The site poses the problem of covering an exposed β-sheet face, where aliphatic and aromatic side chains are bordered by charged ones, while also pairing with a strand at the sheet's edge. The target is a DUF695 domain-containing protein from unclassified Pelagibacteraceae, possibly a single domain of it, and the binder is a 94-residue minibinder. All structures are computer models, and every effect on binding is predicted from them rather than measured.

Target sequence: MNFVGTTTYEGTKKDADELYSMFKDDLAKCTSSFEWAHIREGKMIFIANVTDEEKFYALFEDQRSKDWNAKFNAKDEAWKLEKIM

Starting binder sequence: GKKIVVEIEEEDGELSLFISYQKGKGKEKVFVIRPRPLNPSLSSEEQREAQRELILDLLALFEQMVERDSGFGLDEEEKKEFLSLLKEAKRKLA

The two are predicted to dock like this:
Amino acid sequence: MNFVGTTTYEGTKKDADELYSMFKDDLAKCTSSFEWAHIREGKMIFIANVTDEEKFYALFEDQRSKDWNAKFNAKDEAWKLEKIM
Amino acid sequence: GKKIVVEIEEEDGELSLFISYQKGKGKEKVFVIRPRPLNPSLSSEEQREAQRELILDLLALFEQMVERDSGFGLDEEEKKEFLSLLKEAKRKLA
């Protein structure tokens, strides 16, 4: 696992489920593992092992991401992780 | 026999989450999660608070992953131990 991120947004858990559904196949092309969860209404978190950083970052610039973020006033934070093993 | 460790560490004003475990005769697996925010405009205090919030959310994610049998490959005794340590780490950090 080398990335973790959170998103706060003005929506419901169902809206976050739709976001994941929209990108799950694309995430599978640039990660060897991807786990996510609802923290509460309006907040979600993921952890991933990103294998293709360029493709992964491109998903945040995808028009679908921009449209979703604008609709729900989303705020994304991403963090790189140090992994010893 | 195995040993599971979940610890919150602080070094140079930065928080990190340390997790290690060894299953059977396999190699010890170690995760050191030191969040490095991509927003350089945060003050040291804002960064530490953001790290604290992120680590609390990570601990909650790991609890959900353990409960749904994803990511760790644990048996029932190991799940109970890991969940207990995750909850303890949340309490100490909160």

Residues belong to the binder unless assigned to the target. At the start, strands 3 and 4 run beside the target's C-terminal residues, while helix 1 crosses the sheet from target W79, over target V4, I45 and I47, to target E35.

Step 1 introduces F31Q/L61I/R68Y, and predicted binding is greatly reduced. Originally, F31 touches target K83, L61 lies among target W36, A37, I45 and I47, and R68 forms a salt bridge with target E35 and a hydrogen bond to the target W36 backbone. The variant cannot be placed reliably. Altered hydrophobic shape and the lost charge are both plausible causes.

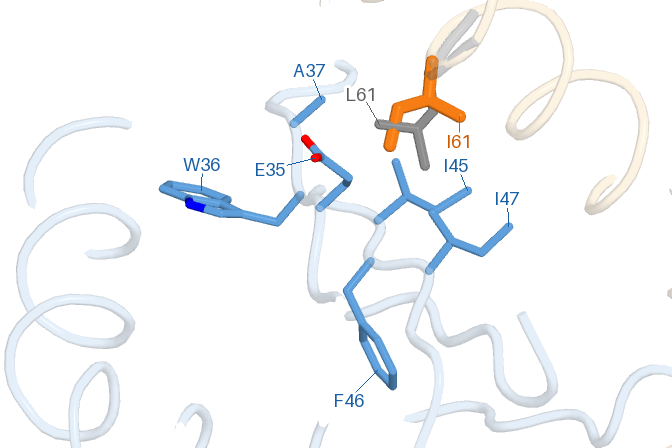
L61I beside target W36, A37, I45 and I47, with the old side chain gray, the new one orange and target residues blue. Only one of the repeated predictions is pictured each time, with dashes for its possible hydrogen bonds; only those that persist from model to model count as bonds in the text.

With V32I/R34L/L54A in step 2, predicted binding is essentially unchanged. On strand 3, I32 meets target L81 instead of I84, and loop position 34 gives up only marginal contacts. A54 is too short to reach target V4 and W79, but L61 and M65 gain contacts with target F46 and I47, respectively, which may compensate. The starting design stays.

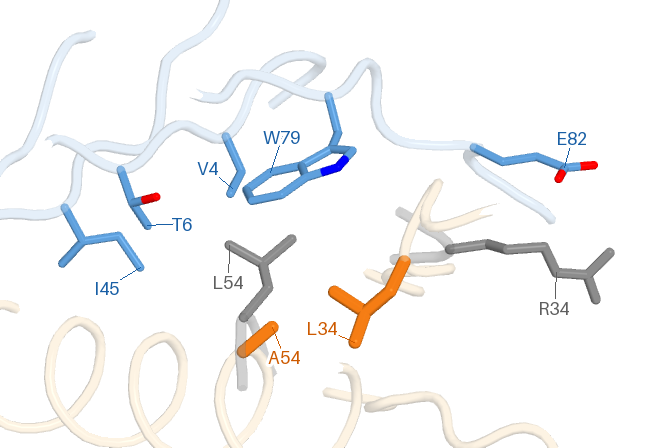
L54A and R34L with target V4, W79 and E82.

Step 3, F31E/V32N/R36Y, ranks about level with the start and is not kept. E31 leaves target K83, while N32 still meets target I84. On strand 4, Y36 trades the salt bridge to target E82 for side-chain contact and a backbone hydrogen bond with target K80, suggesting that this edge can be held in more than one way.

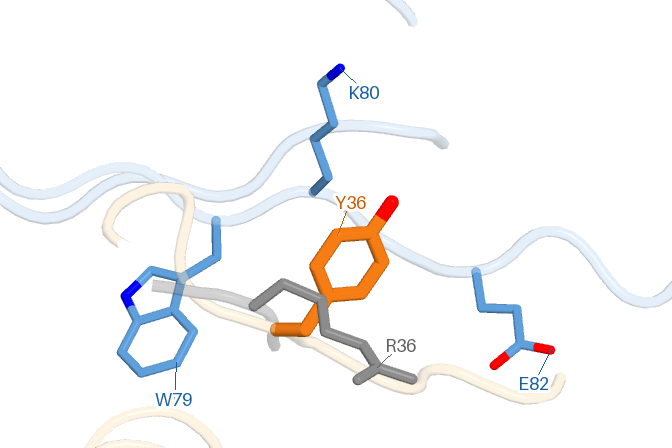
R36Y with target W79, K80 and E82.

Step 4 makes V32D/I33M, and predicted binding is improved. D32 touches target M85 as well as I84, M33 retains target L81, and P35 now reaches that leucine too. Flexible methionine may let the strand settle more closely, although neither change is tested alone. This becomes the best design so far.

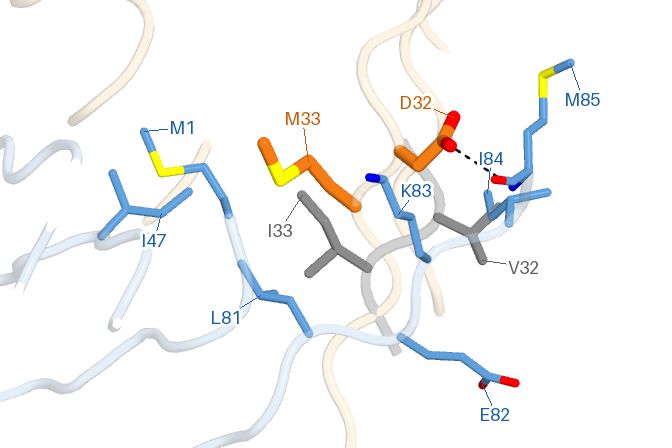
I33M and V32D with target L81, I84 and M85.

The modelled interaction gets stronger in step 5, with Q51R/Q64N/M65I/G71L. Along helix 1, R51 stays against target W79, an indole suited to an arginine neighbor, and I65 stays against target E35. The shorter N64 keeps target A37 but loses a hydrogen bond to the target H38 backbone. In the following loop, L71 adds a contact with target E35 that glycine lacked. The gain cannot be apportioned, and all four changes are carried forward.

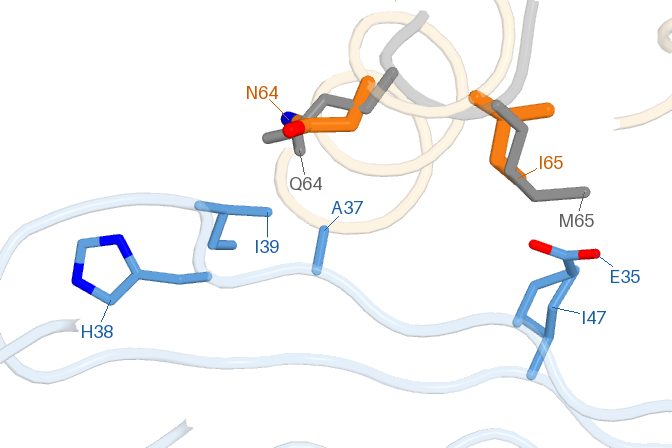
Q64N and M65I with target E35, A37, H38 and I47.

Step 6, L17F/L38E/Q47L/L61F, ranks far lower. F61 keeps leucine's partners and extends to target E35, while I65 loses that residue, possibly through crowding. E38 retains its backbone bond to target A78 but no longer covers target W79, which L47 now meets. F17 stays outside the interface. A larger hydrophobic side chain need not fit a shallow surface better.

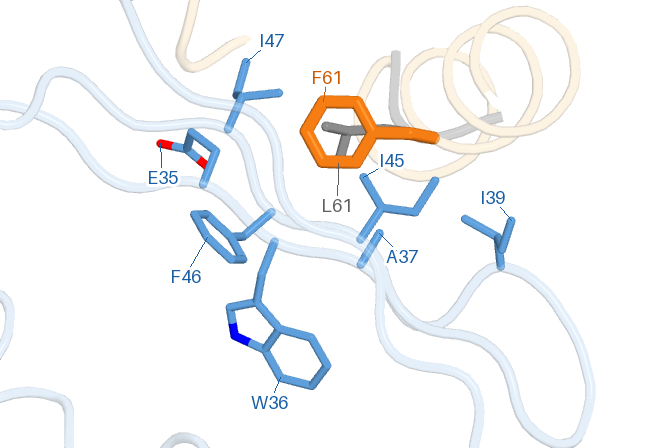
L61F with target E35, W36, A37, I45 and I47.

R34T/L54I/L61A, in step 7, is computed to be strongly unfavorable. A61 only grazes the sheet, and nearby D57, A60 and N64 lose contacts with target R40, I39 and A37, respectively. T34 keeps a backbone bond to target E82 but loses target I84, while I54 preserves leucine's partners. An underfilled patch at position 61 may loosen the surrounding helix.

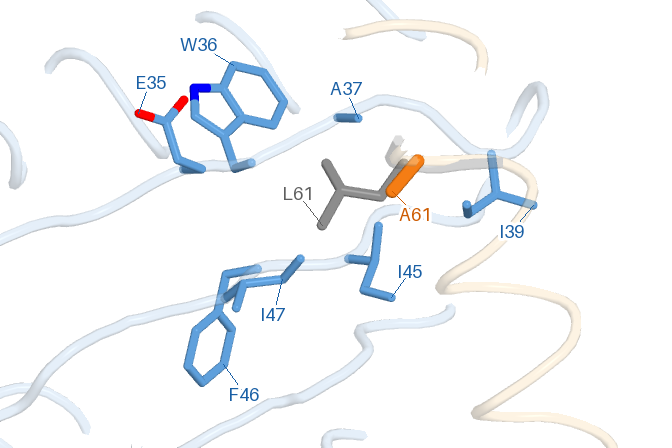
L61A with target A37, I39, I45 and I47.

Predicted affinity is much lower for M33R/R36W/L61G/N64R in step 8, and no dependable complex emerges. The changes remove the methionine beside target L81, the arginine paired with target E82 and the leucine on the sheet, and put a long cation beside target A37. Glycine also tends to destabilize helices, so several explanations are open.

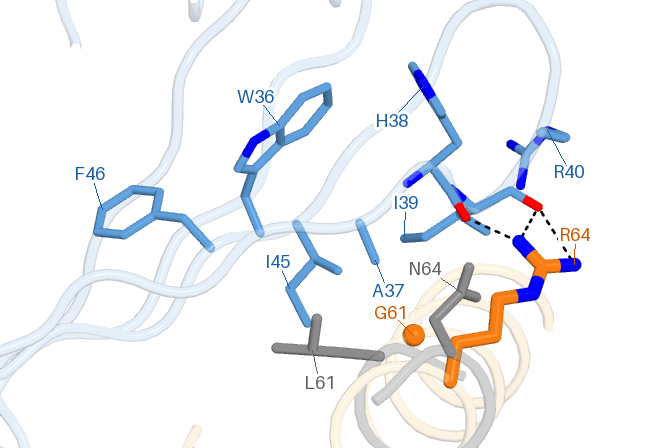
L61G and N64R with target W36, A37, H38 and I45.

In step 9, P37F/D57W sharply reduces predicted binding. Beforehand, P37 rests against target W79, and D57 lies on target I39 while pairing with target R40 and K43. The variant's position is uncertain, but tryptophan cannot supply those salt bridges, and either new ring could crowd the interface.

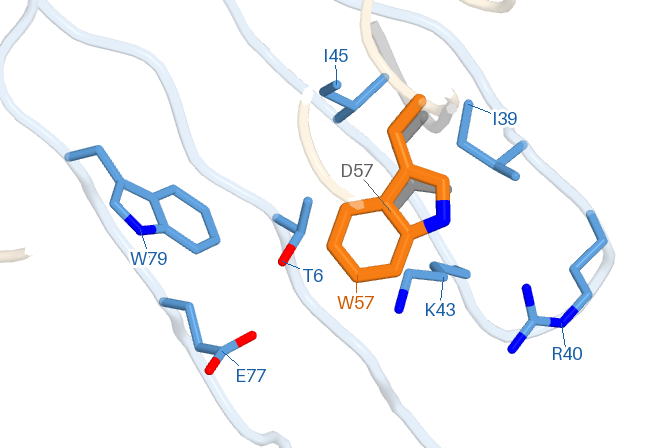
D57W with target I39, R40 and K43.

Step 10 combines Y21F/N64Q, and the modelled interaction gets weaker. Q64 restores the hydrogen bond to the target H38 backbone, and F31 gains target I47. Position 21, on strand 2, has no lasting target contact in either form. The contacts do not explain the decline, and an added hydrogen bond does not ensure a higher rank.

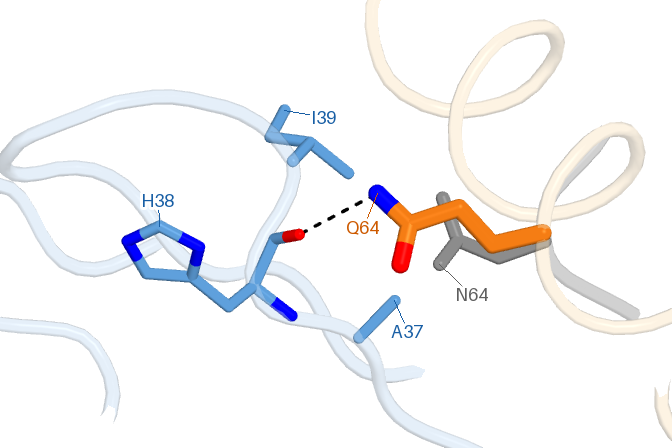
N64Q with target A37, H38 and I39.

For F31V/D32L/R36D/L61Y in step 11, predicted affinity is far lower. No trustworthy arrangement is obtained to compare with the earlier contacts of F31 and D32 at target L81 and I84. By inference, D36 would face target E82 with a like charge, and Y61 would bring extra bulk and a hydroxyl to a mostly nonpolar patch.

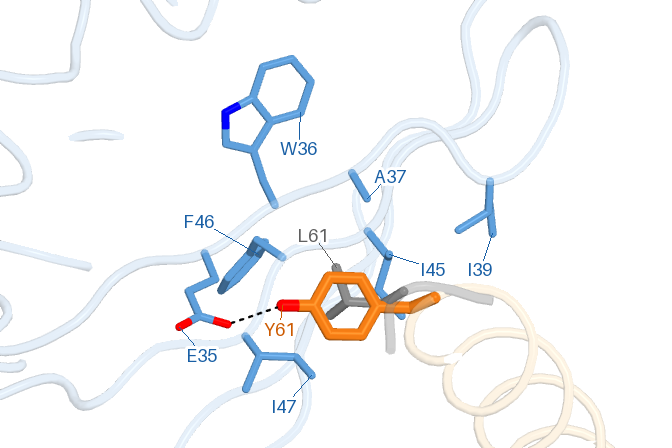
L61Y with target W36, A37, I45 and I47.

Step 12, D32E/R68M, ranks lower than the best design so far. E32 loses the backbone hydrogen bond with target I84 and only skims the strand. M68 gives up both the salt bridge to target E35 and the bond to the target W36 backbone, neither of which a thioether can replace. Either loss could account for the result.

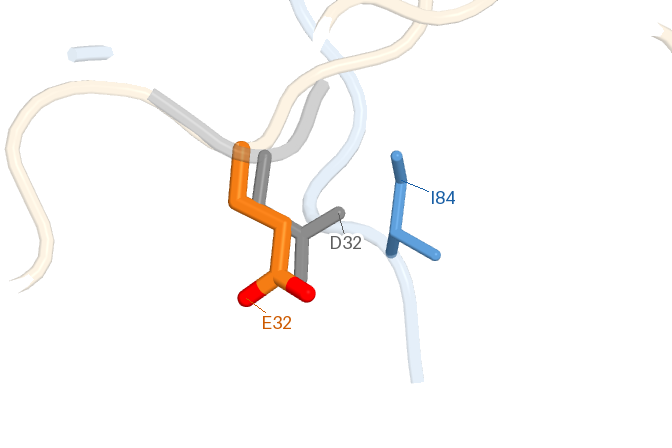
D32E with target I84.

D32Y/L61M/R68K/L71E is computed to be highly unfavorable in step 13. Y32 touches target I84 without the backbone bond, and M61 keeps leucine's partners while extending to target E35. K68 fails to engage that glutamate despite its positive charge, and E71 places a like charge near it. Poorer electrostatics are a likely contributor, especially as D57 also loses target R40.

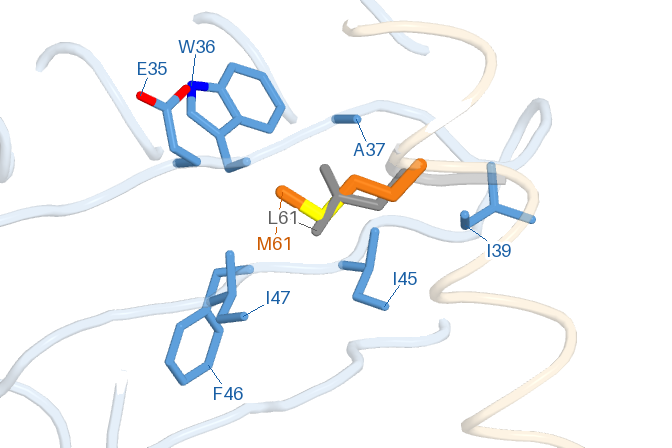
L61M with target E35, W36, A37, I45 and I47.

Step 14 brings P40K/Q47V/R91A, and predicted binding is improved. Loop position 40 and position 91 on helix 2 have no persistent target contact before or after, and V47, like the glutamine, only brushes target W79. The contacts offer no explanation, though an effect on the binder's own fold is possible. All three changes join the best design so far.

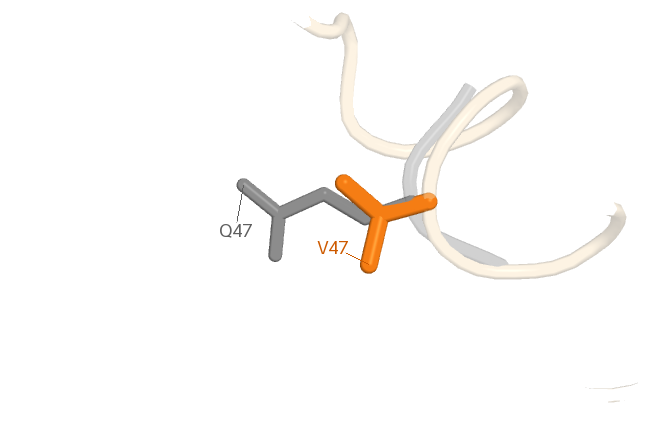
Q47V, with no target residue near enough to be drawn.

With L54F/A60L in step 15, the modelled interaction gets much weaker. F54 keeps target W79 but shifts from target V4 to T6, and L58 also loses target V4. L60 meets target I39 just as alanine did. Since a variant with alanine at 54 held its rank, excess bulk displacing the helix is a more consistent inference than the loss of that position's contact alone.

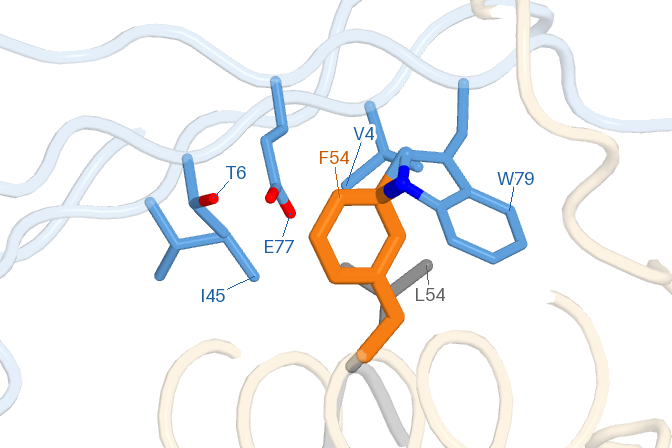
L54F with target V4, T6 and W79.

Step 16, P37N/R51L/S70M/L71I, ranks far lower. N37 and L51 both remain against target W79, but without proline's rigidity or arginine's charge. M70 cannot reproduce serine's hydrogen bond to target E35, and I71 drops an already faint contact there. Both ends of the site are altered, so the cause is unresolved.

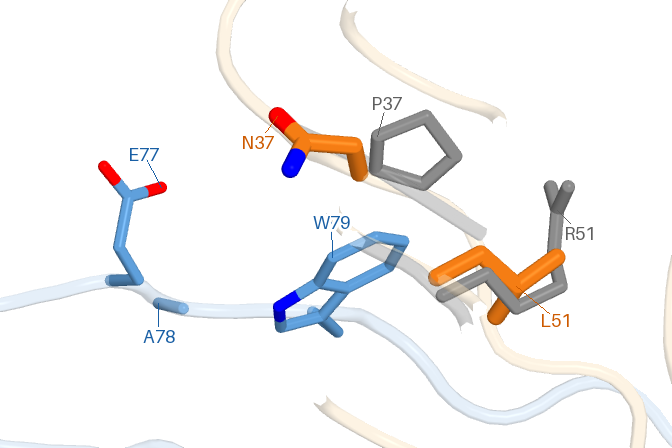
P37N and R51L with target E77, A78 and W79.

Predicted binding falls steeply with P37E/L38G in step 17. Proline and leucine together cover target A78, W79 and K80, whereas E37 and G38 make only glancing contacts. Losing this nonpolar cover and freeing the backbone at the end of strand 4 probably both matter.

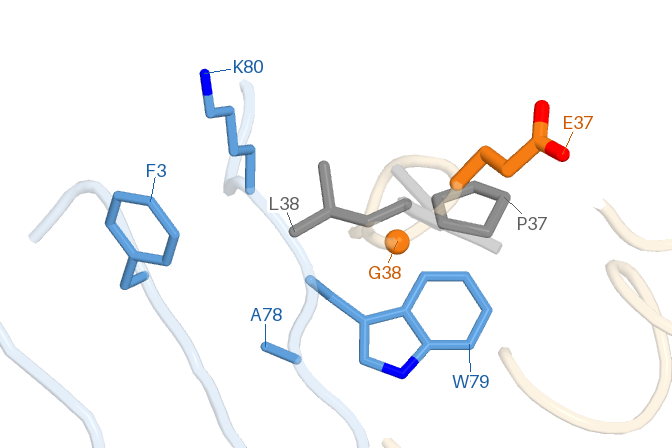
L38G and P37E with target A78, W79 and K80.

Step 18 makes M33A/P35L/L54Q, and predicted affinity is much lower. A33 still touches target L81, L35 adds target V4 to proline's partners, and Q54 keeps target V4 and W79 while hydrogen bonding to the latter. The contacts alone do not explain the drop. Burying an amide, shrinking residue 33 or losing proline's constraint could each carry a cost.

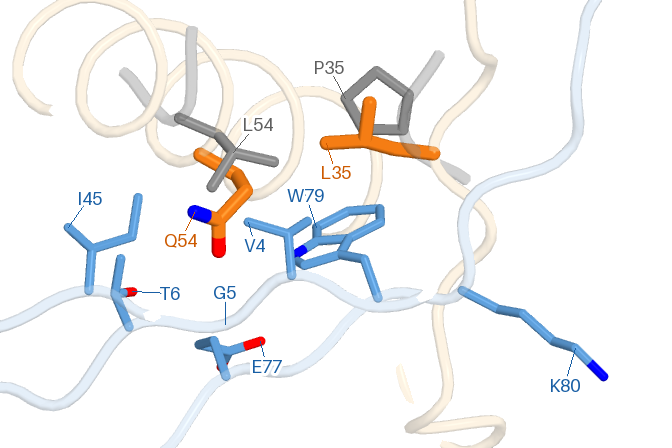
L54Q and P35L with target V4, I45 and W79.

In step 19, K3T/A50K/L58M leaves predicted binding about unchanged. T3 is away from the interface, K50 keeps target W79 and adds a salt bridge to target E77, and M58 covers target V4 and I45 as leucine did. The added ion pair, probably exposed to water, brings no evident net benefit, and the changes are not retained.

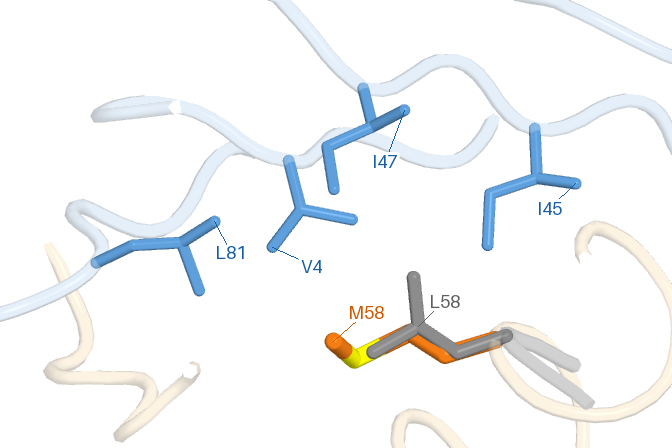
L58M with target V4, I45, I47 and L81.

The best design overall is that of step 14, carrying V32D/I33M/P40K/Q47V/Q51R/Q64N/M65I/G71L/R91A. It ranks far higher than the start, and its interface is predicted with confidence.

Final binder sequence: GKKIVVEIEEEDGELSLFISYQKGKGKEKVFDMRPRPLNKSLSSEEVREARRELILDLLALFENIVERDSLFGLDEEEKKEFLSLLKEAKAKLA

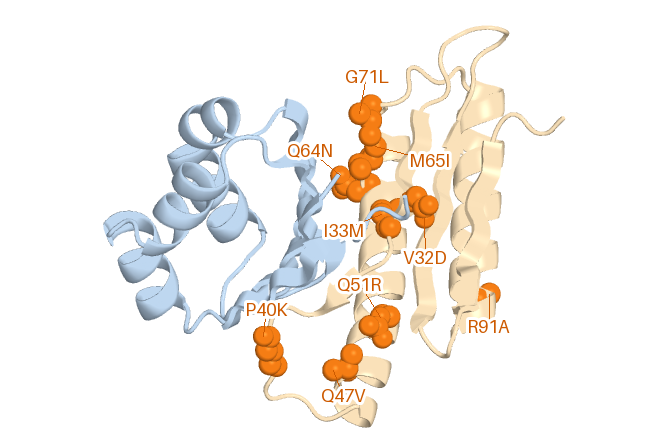
The final complex, with the target pale blue, the binder pale orange and side chains that differ from the start shown as orange spheres.

The predictions favor a binder that lays moderately sized nonpolar side chains across the sheet, although every step combines changes and single-position preferences remain inferences. Leucine at 61 is the most consistent feature: it covers target W36, A37, I45 and I47, and every variant replacing it ranks far lower, whether the substitute is smaller, larger or similar in size. F62 and L58 extend this cover over target I47, I45 and V4, with methionine apparently tolerated at 58. Position 54 suits leucine, and alanine is tolerated in one combination, whereas variants with isoleucine, phenylalanine or glutamine there rank far lower.

Along the edge strand, the models favor backbone pairing of residues 34 and 36 with target E82 and K80, M33 beside target L81, and P35, P37, L38 and R51 around target W79. Aspartate at 32 accompanies a gain, although its contact is not evident in the final model. At the rim, they favor acidic E53 and D57 opposite target R40 and K43, and R68 with the S70 hydroxyl at target E35. The changes to avoid, on these predictions, are replacing L61 or P37, adding aromatic bulk at 54 or 57, giving up R68, and placing acidic side chains near target E35 or E82.